Minibinder designs against GrpB

The target is the glutamate-rich protein GrpB from Alkalihalophilus pseudofirmus.

Target sequence: MLGVNKGEVILVTHSENWKRLFDKEKSLLETIIGEQVKDIQQFGSTAIKGIEAKPIIDILVGVESLKDVEKFNNERLKEAGYYHLSRVQIDGKEVFAKFTDLENLTKTHILHVVEYQGDWWNEHISFRDYLNANPLVSKEYESLKKNLAEKYPNDEHSYTNEKKQFVDEILNEM

Starting binder: MTRAERSRIKIRLIIAAGRKAELTDEQIIGVLAYFLGGGDADDDNDNPVTFTEEELREAIAKAKQ

Here is the predicted structure of the unmutated complex.
Amino acid sequence: MLGVNKGEVILVTHSENWKRLFDKEKSLLETIIGEQVKDIQQFGSTAIKGIEAKPIIDILVGVESLKDVEKFNNERLKEAGYYHLSRVQIDGKEVFAKFTDLENLTKTHILHVVEYQGDWWNEHISFRDYLNANPLVSKEYESLKKNLAEKYPNDEHSYTNEKKQFVDEILNEM
Amino acid sequence: MTRAERSRIKIRLIIAAGRKAELTDEQIIGVLAYFLGGGDADDDNDNPVTFTEEELREAIAKAKQ
């Protein structure tokens, strides 16, 4: 079951269905934005086998240039439930989110649009692949996330900031 | 009051304002998405929900078009 309400920090057991749900969503996205994208991959914690994660599918969308986002068919994306989070500019990334519930802002999928094979793409694909190849490291990451979720069950900001330190350390050691 | 509780209050204000302006649920989601912002790979909620009254009115007006 996918979905996390805004402001909640919950972790669930890894589901083999997450890969299938990503594949289905990738096929849908290809019909809407496929002409503008080079590749679409699953990443983030749901793409790491054997560890608990928030039940939100993170999708990495690689484009030739971020200016190509202007060519996306936003009306068809909205029909599929995707909204551009356009007010906040993250350097090198554009973000879309899929919502299923207005009152709780339940998110199920997040699109992270970056330059294909640029720094952001390579870094996060490598992080995913490294953890999948190193089960002891992925268990350390899981243990950290579980401890942080216990410490900050309703403070997503603090959870994210302290988790980022571990992610940065791994990226520096790779 | 926690940051999450403050954000929930602001989200409810946006929803209430949108309903008062007779926006559809889809239009209200669009206004919410405008103010929410993105995060890192495992978390899209890095940014607090902030807005002025004028910003909210303008976003609602644009959503009605």

All structures and binding outcomes here are computed predictions, untested by experiment.

1. Problem: Binder R3, in helix 1, rests against target H157; binder I29, in helix 2, meets target Y83, F99 and L102. Are R3→Y and I29→M together predicted to help binding, hinder it, or neither? Solution: They help greatly, and this becomes the working design. In a shifted pose, the tyrosine adds target G7, D155 and E156, and the methionine adds L105. Broader packing probably contributes, though neither replacement can be credited alone.

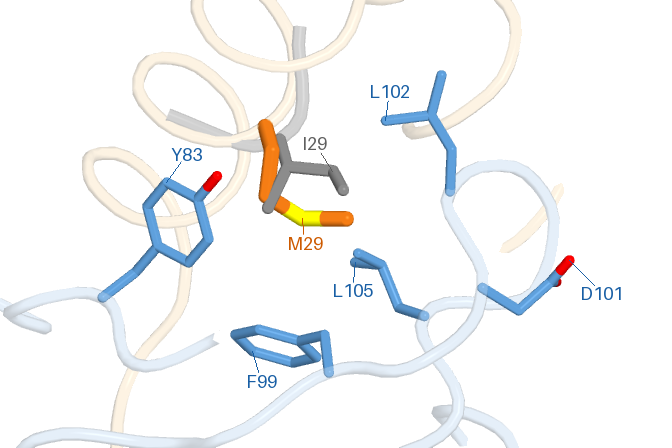
I29→M beside target Y83, F99, L102 and L105, with the old side chain gray, the new one orange and target residues blue. Throughout, dashed lines are the polar contacts of just the one model drawn; the description keeps to bonds found in a majority of the models.

2. Problem: Binder loop residue D46 forms a salt bridge with target K6 but lies against acidic E156. Is the D46→Y design predicted to bind more or less avidly than the working design? Solution: About equally, so D46 stays. The binder shifts, and the tyrosine meets target L85, V88 and V95, perhaps trading charge pairing for comparable hydrophobic contact.

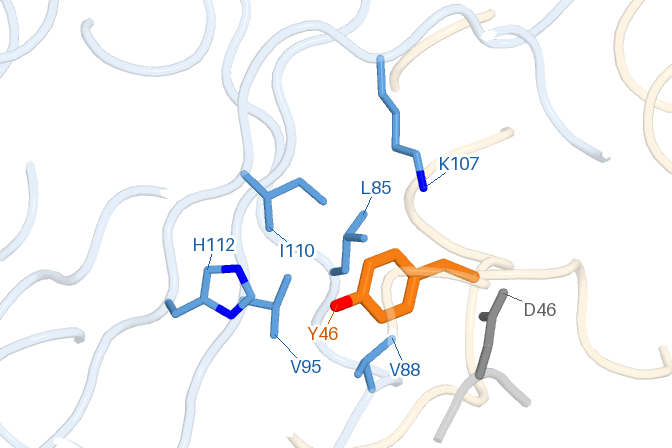
D46→Y near target L85, V88 and V95, with the old binder laid onto the new pose.

3. Problem: Binder A4, in helix 1, touches target G7 and shares a backbone hydrogen bond with N154. Is A4→D neutral for predicted binding? Solution: No, it is probably detrimental, and is dropped. The aspartate hydrogen-bonds to the target backbone at E156 and H157, but acidic D155 and E156 may repel it.

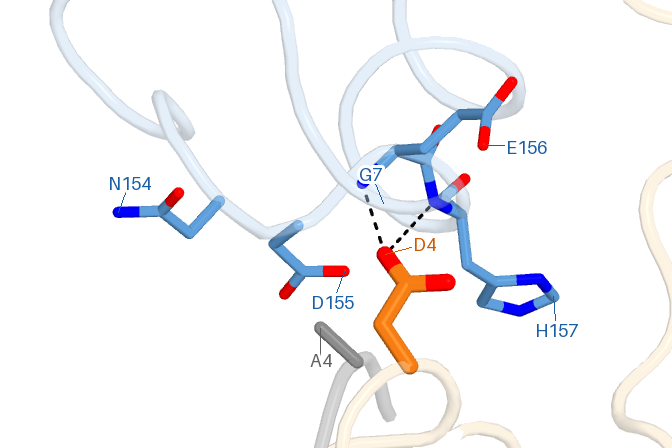
A4→D near target D155, E156 and H157, with the old binder overlaid on the new pose.

4. Problem: Binder Y3 lies across target G7, D155, E156 and H157. What is the expected effect of Y3→N? Solution: It is expected to diminish binding, so Y3 stays. Asparagine only grazes target N154 and D155, and the pose moves, suggesting that the large ring anchors helix 1.

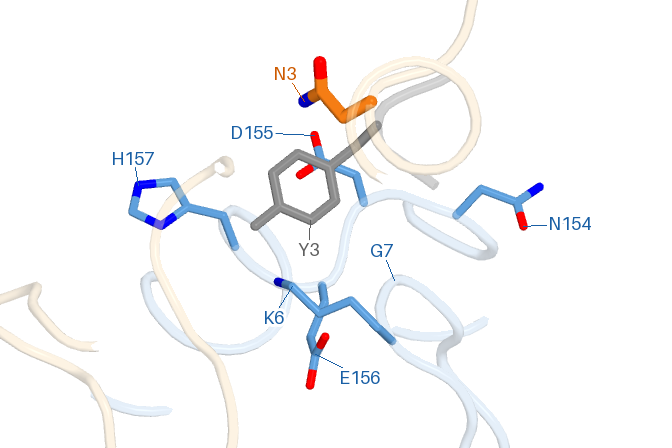
Y3→N among target G7, N154, D155, E156 and H157.

5. Problem: Binder Y34, in helix 2, leans on target R87. Is Y34→H a help, a hindrance, or neither? Solution: A hindrance to predicted binding, so Y34 remains. Histidine keeps that contact and hydrogen-bonds to target S86, but its smaller ring may support the arginine less well.

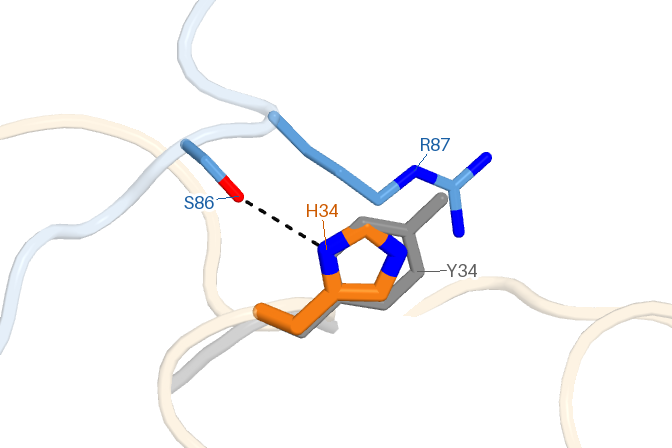
Y34→H beside target S86 and R87.

6. Problem: Binder E55, in helix 3, just brushes target R87. Does E55→Q make modelled binding tighter or looser? Solution: Neither, really, and the working design stands. Glutamine finds no lasting partner, so this peripheral charge seems to matter little.

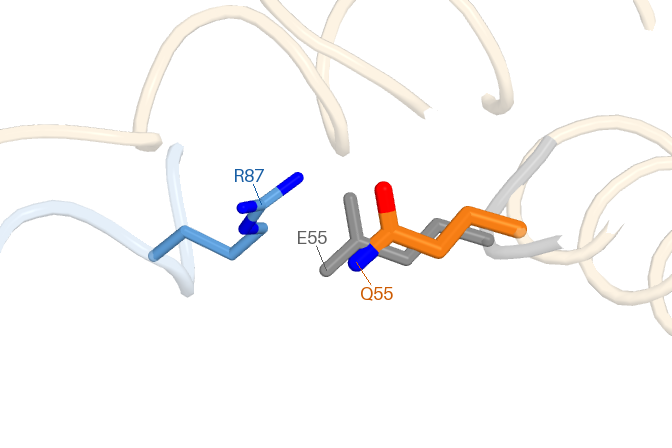
E55→Q with target R87.

7. Problem: Binder Y34 contacts target R87, which binder E55 grazes, while the binder's loop residue N45 has no regular partner. Are Y34→E, N45→H and E55→D jointly neutral? Solution: No, they are predicted to be detrimental and are discarded. Both new acids meet target R87, the glutamate through a salt bridge, and the histidine reaches target K164. Losing the aromatic ring may outweigh these gains, though no replacement is isolated.

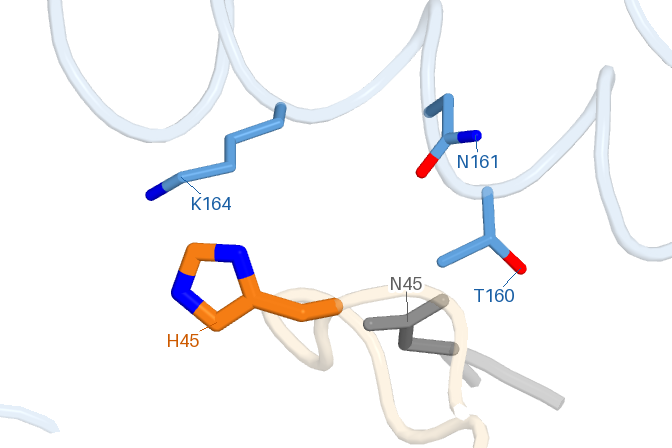
N45→H near target T160, N161 and K164.

8. Problem: Binder Y34 rests on target R87, and binder D46 contacts target K6 and E156. What should Y34→T with D46→N do? Solution: The pair is expected to weaken binding and is not kept. Threonine scarcely reaches target S86 and R87; asparagine hydrogen-bonds to the backbone of target E156 but forfeits the salt bridge. Removing the tyrosine is again a plausible cost.

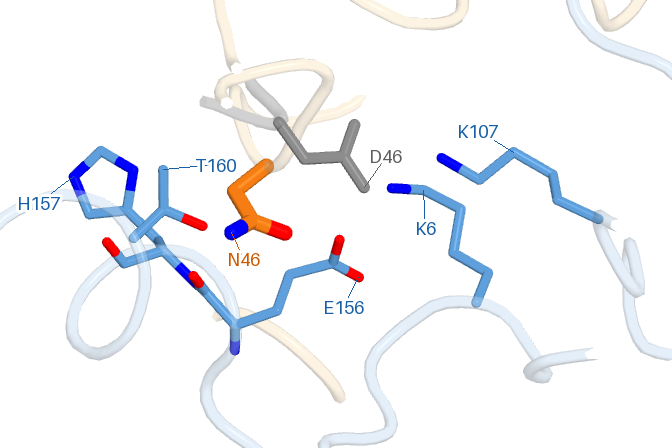
D46→N near target K6, E156 and H157.

9. Problem: Binder loop residue A41 lightly touches target K163. Does A41→V help, hinder, or do neither? Solution: It hinders predicted binding and is set aside. Valine meets target T160 and K164, but the pose shifts and binder Y3 loses target E156 and H157, which may cost more than the valine gains.

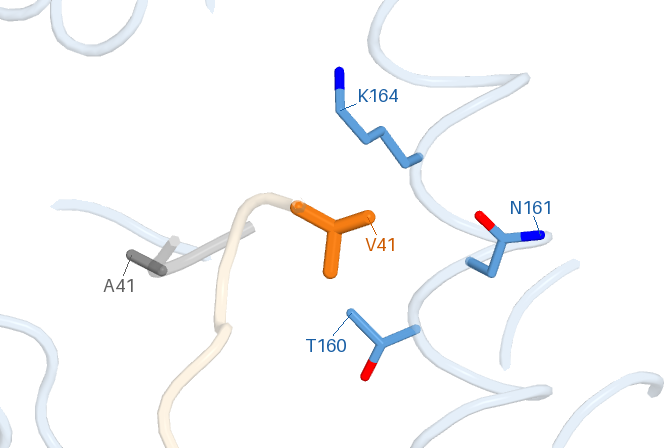
A41→V near target T160 and K164, with the old binder overlaid on the new pose.

10. Problem: Binder loop residue D43 forms a salt bridge with target K164. Is the D43→E design predicted to bind more or less avidly? Solution: More avidly, and it becomes the working design. Glutamate lies against target I90, W120 and K164, so its extra methylene probably supplies useful reach.

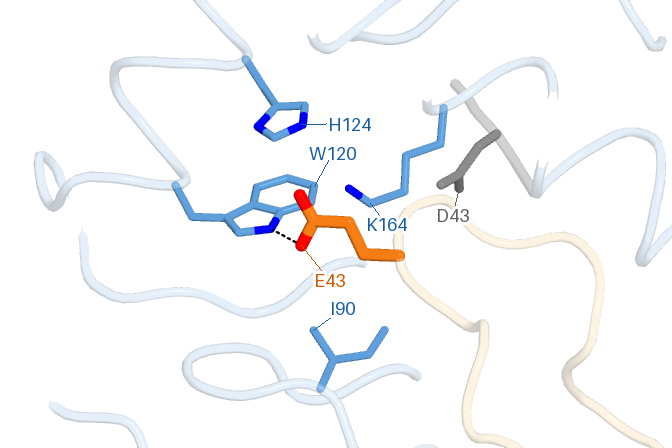
D43→E near target I90, W120 and K164, with the old binder overlaid on the new pose.

11. Problem: Binder I15, in helix 1, touches target L102 and E103; the backbone of binder G37, in helix 2, hydrogen-bonds to target K107. Is I15→Y with G37→L neutral? Solution: No, predicted binding is far worse, and both are dropped. The binder cannot be placed reliably, leaving no contacts to interpret. Either larger side chain might crowd the interface.

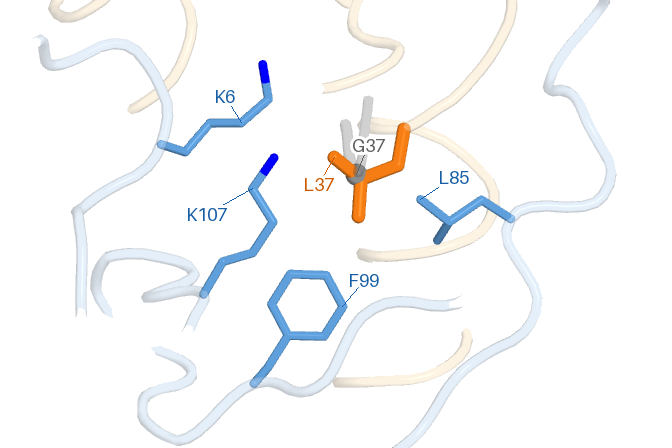
G37→L with target K6, L85, F99 and K107.

12. Problem: Binder A33, in helix 2, sits against target Y83 and F99, and binder loop residue N47 against target V88. What effect is expected from A33→I and N47→D? Solution: Diminished binding is expected, so neither is kept. Isoleucine gains no new partners, and aspartate loses the V88 contact. Either the added bulk or that loss could be responsible.

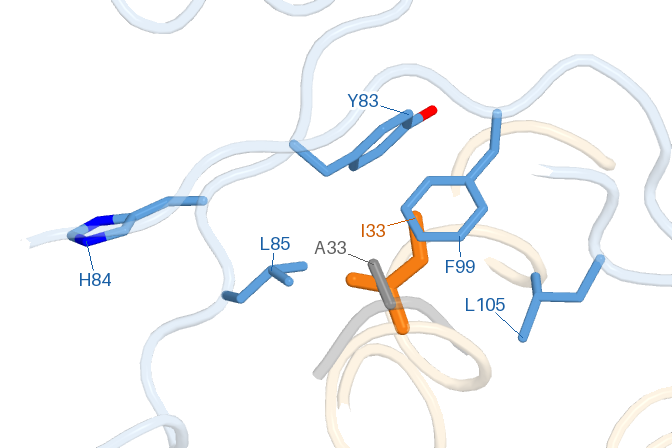
A33→I beside target Y83 and F99.

13. Problem: Binder L36, in helix 2, and loop residue P48 hydrogen-bond through their backbones to target K6 and R87, respectively. Are L36→D and P48→D a help, a hindrance, or neither? Solution: Probably a hindrance to predicted binding, so the working design stands. Binder D36 forms salt bridges with target K6 and K107, while binder D48 disengages. Placing a charge against hydrophobic target L85 may offset the new pairings.

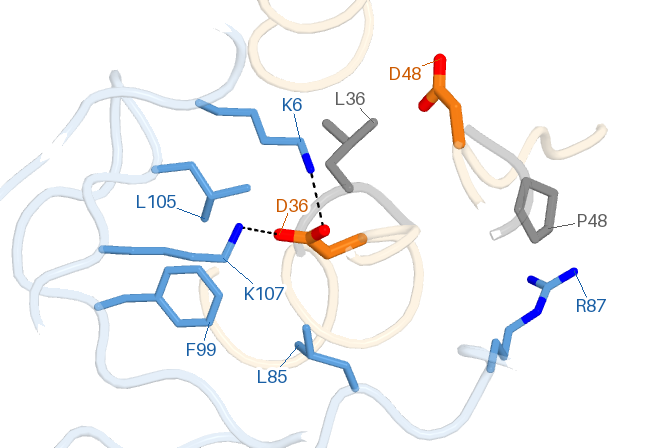
L36→D and P48→D with target K6, L85, R87 and K107.

14. Problem: Binder R19, in helix 1, only skims target L102 and E103. Is the R19→N design predicted to bind more or less avidly? Solution: Far less avidly, so R19 stays. Asparagine makes no persistent contact, and binder I15 loses target L102. The contacts do not readily explain so large a drop.

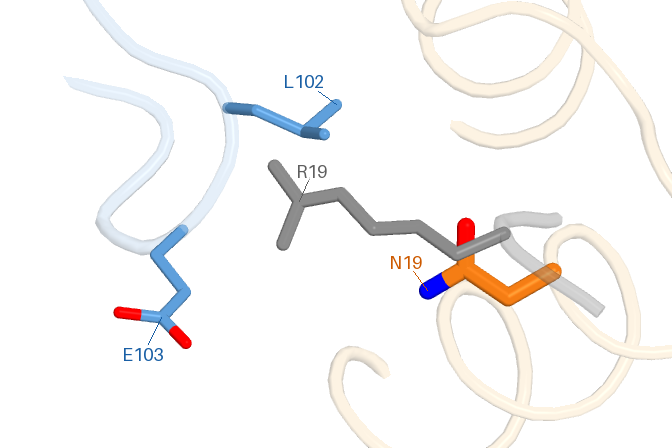
R19→N near target L102 and E103.

15. Problem: Binder E26, in helix 2, lies near acidic target E75. In the binder's loop, D42 pairs with target K163 and hydrogen-bonds to K93, while binder T50 has a backbone hydrogen bond to target R87. Are E26→P, D42→V and T50→D neutral together? Solution: No, they are predicted to be strongly detrimental and are discarded. Proline grazes target Y83, valine meets target H124 and V167, and aspartate loses its partner. Binder F35 also leaves target R87, so a loosened hold there may contribute.

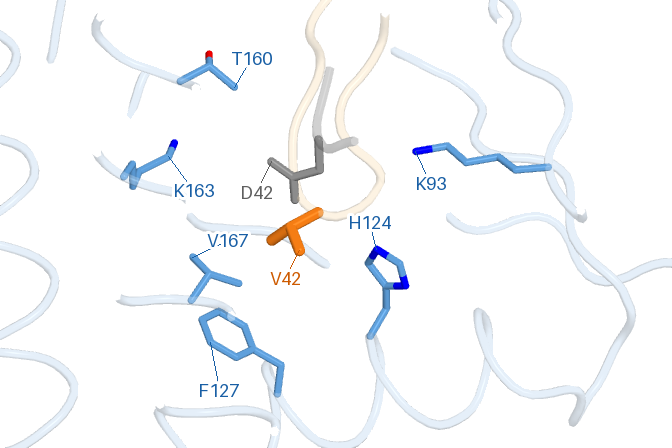
D42→V with target K93, H124, K163 and V167.

16. Problem: Binder A41 now brushes target H112 and T160, binder D42 engages target K93 and K163, and binder E43 meets target I90, W120 and K164. What is expected of A41→V, D42→V and E43→P? Solution: They are expected to enhance binding slightly, giving a new working design. Binder V41 meets target V95, binder V42 meets target T160, N161 and K164, and the proline skims target Q89 and I90. Binder D44 and N45 gain hydrogen bonds to target Q89. Each valine also appears in a poorer design, so the benefit probably depends on the loop rearranging as a whole.

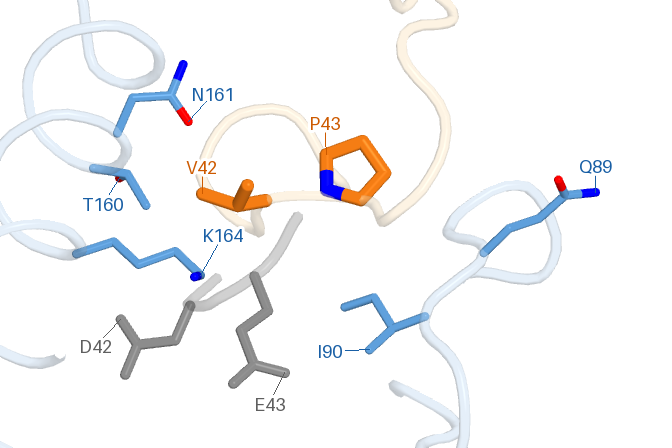
D42→V and E43→P near target Q89, I90, T160 and K164, with the old binder overlaid on the new pose.

17. Problem: Binder R8, in helix 1, grazes target E8, and binder loop residue D44 contacts target Q89, I90 and D91. Do R8→K and D44→S help, hinder, or neither? Solution: Neither, really, in the prediction, and they are not kept. Lysine hydrogen-bonds to target E103 and N104, and serine to target N161, apparently an even exchange of contacts.

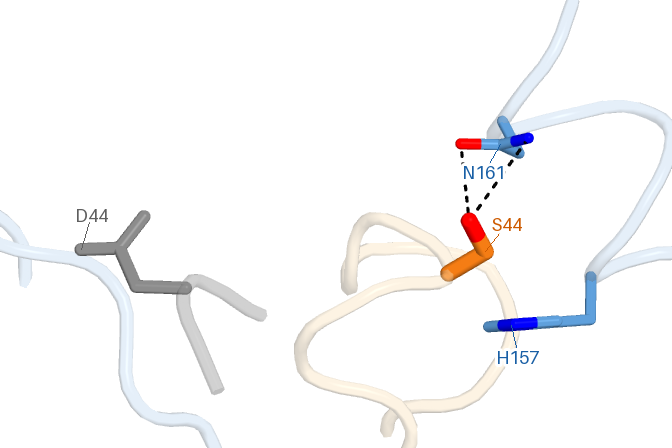
D44→S near target H157 and N161, with the old binder overlaid on the new pose.

Design 16 is the best overall, with a confidently modelled interface and far better predicted binding than the start. It carries R3→Y, I29→M, A41→V, D42→V and D43→P.

Final binder: MTYAERSRIKIRLIIAAGRKAELTDEQIMGVLAYFLGGGDVVPDNDNPVTFTEEELREAIAKAKQ

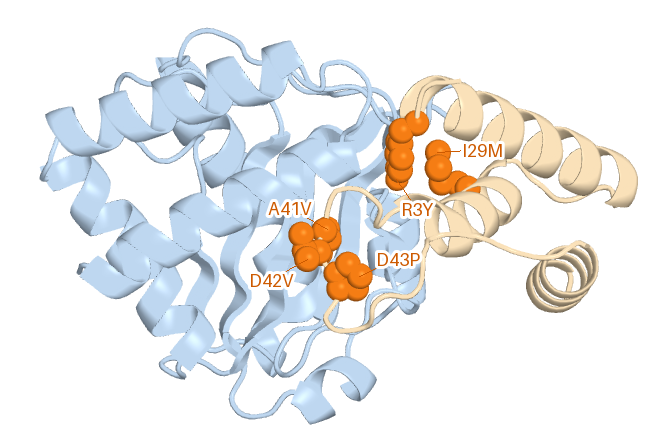
The final complex, with the target pale blue, the binder pale orange and side chains that differ from the start as orange spheres.

The predictions favor a large aromatic residue at binder position 3, against target G7 and D155 to H157, with a small, uncharged neighbour at position 4. Hydrophobic binder residues I15, I28, M29, L32 and A33 cover the target patch of Y83, F99, L102 and L105, while binder Y34, F35 and the T50 backbone hold target R87. In the binder's loop, glutamate outperforms aspartate at 43, and valine, valine and proline together at 41 to 43 do slightly better still.

The predictions argue against replacing binder Y3 or R19 with asparagine, shrinking Y34, enlarging I15 and G37 together, and probably placing an acid at position 4. Designs with aspartate at binder position 47, 48 or 50 lose contact there and tend to fare worse, although other replacements accompany each. A new salt bridge is no assurance of better predicted binding, especially when it comes at the expense of existing packing.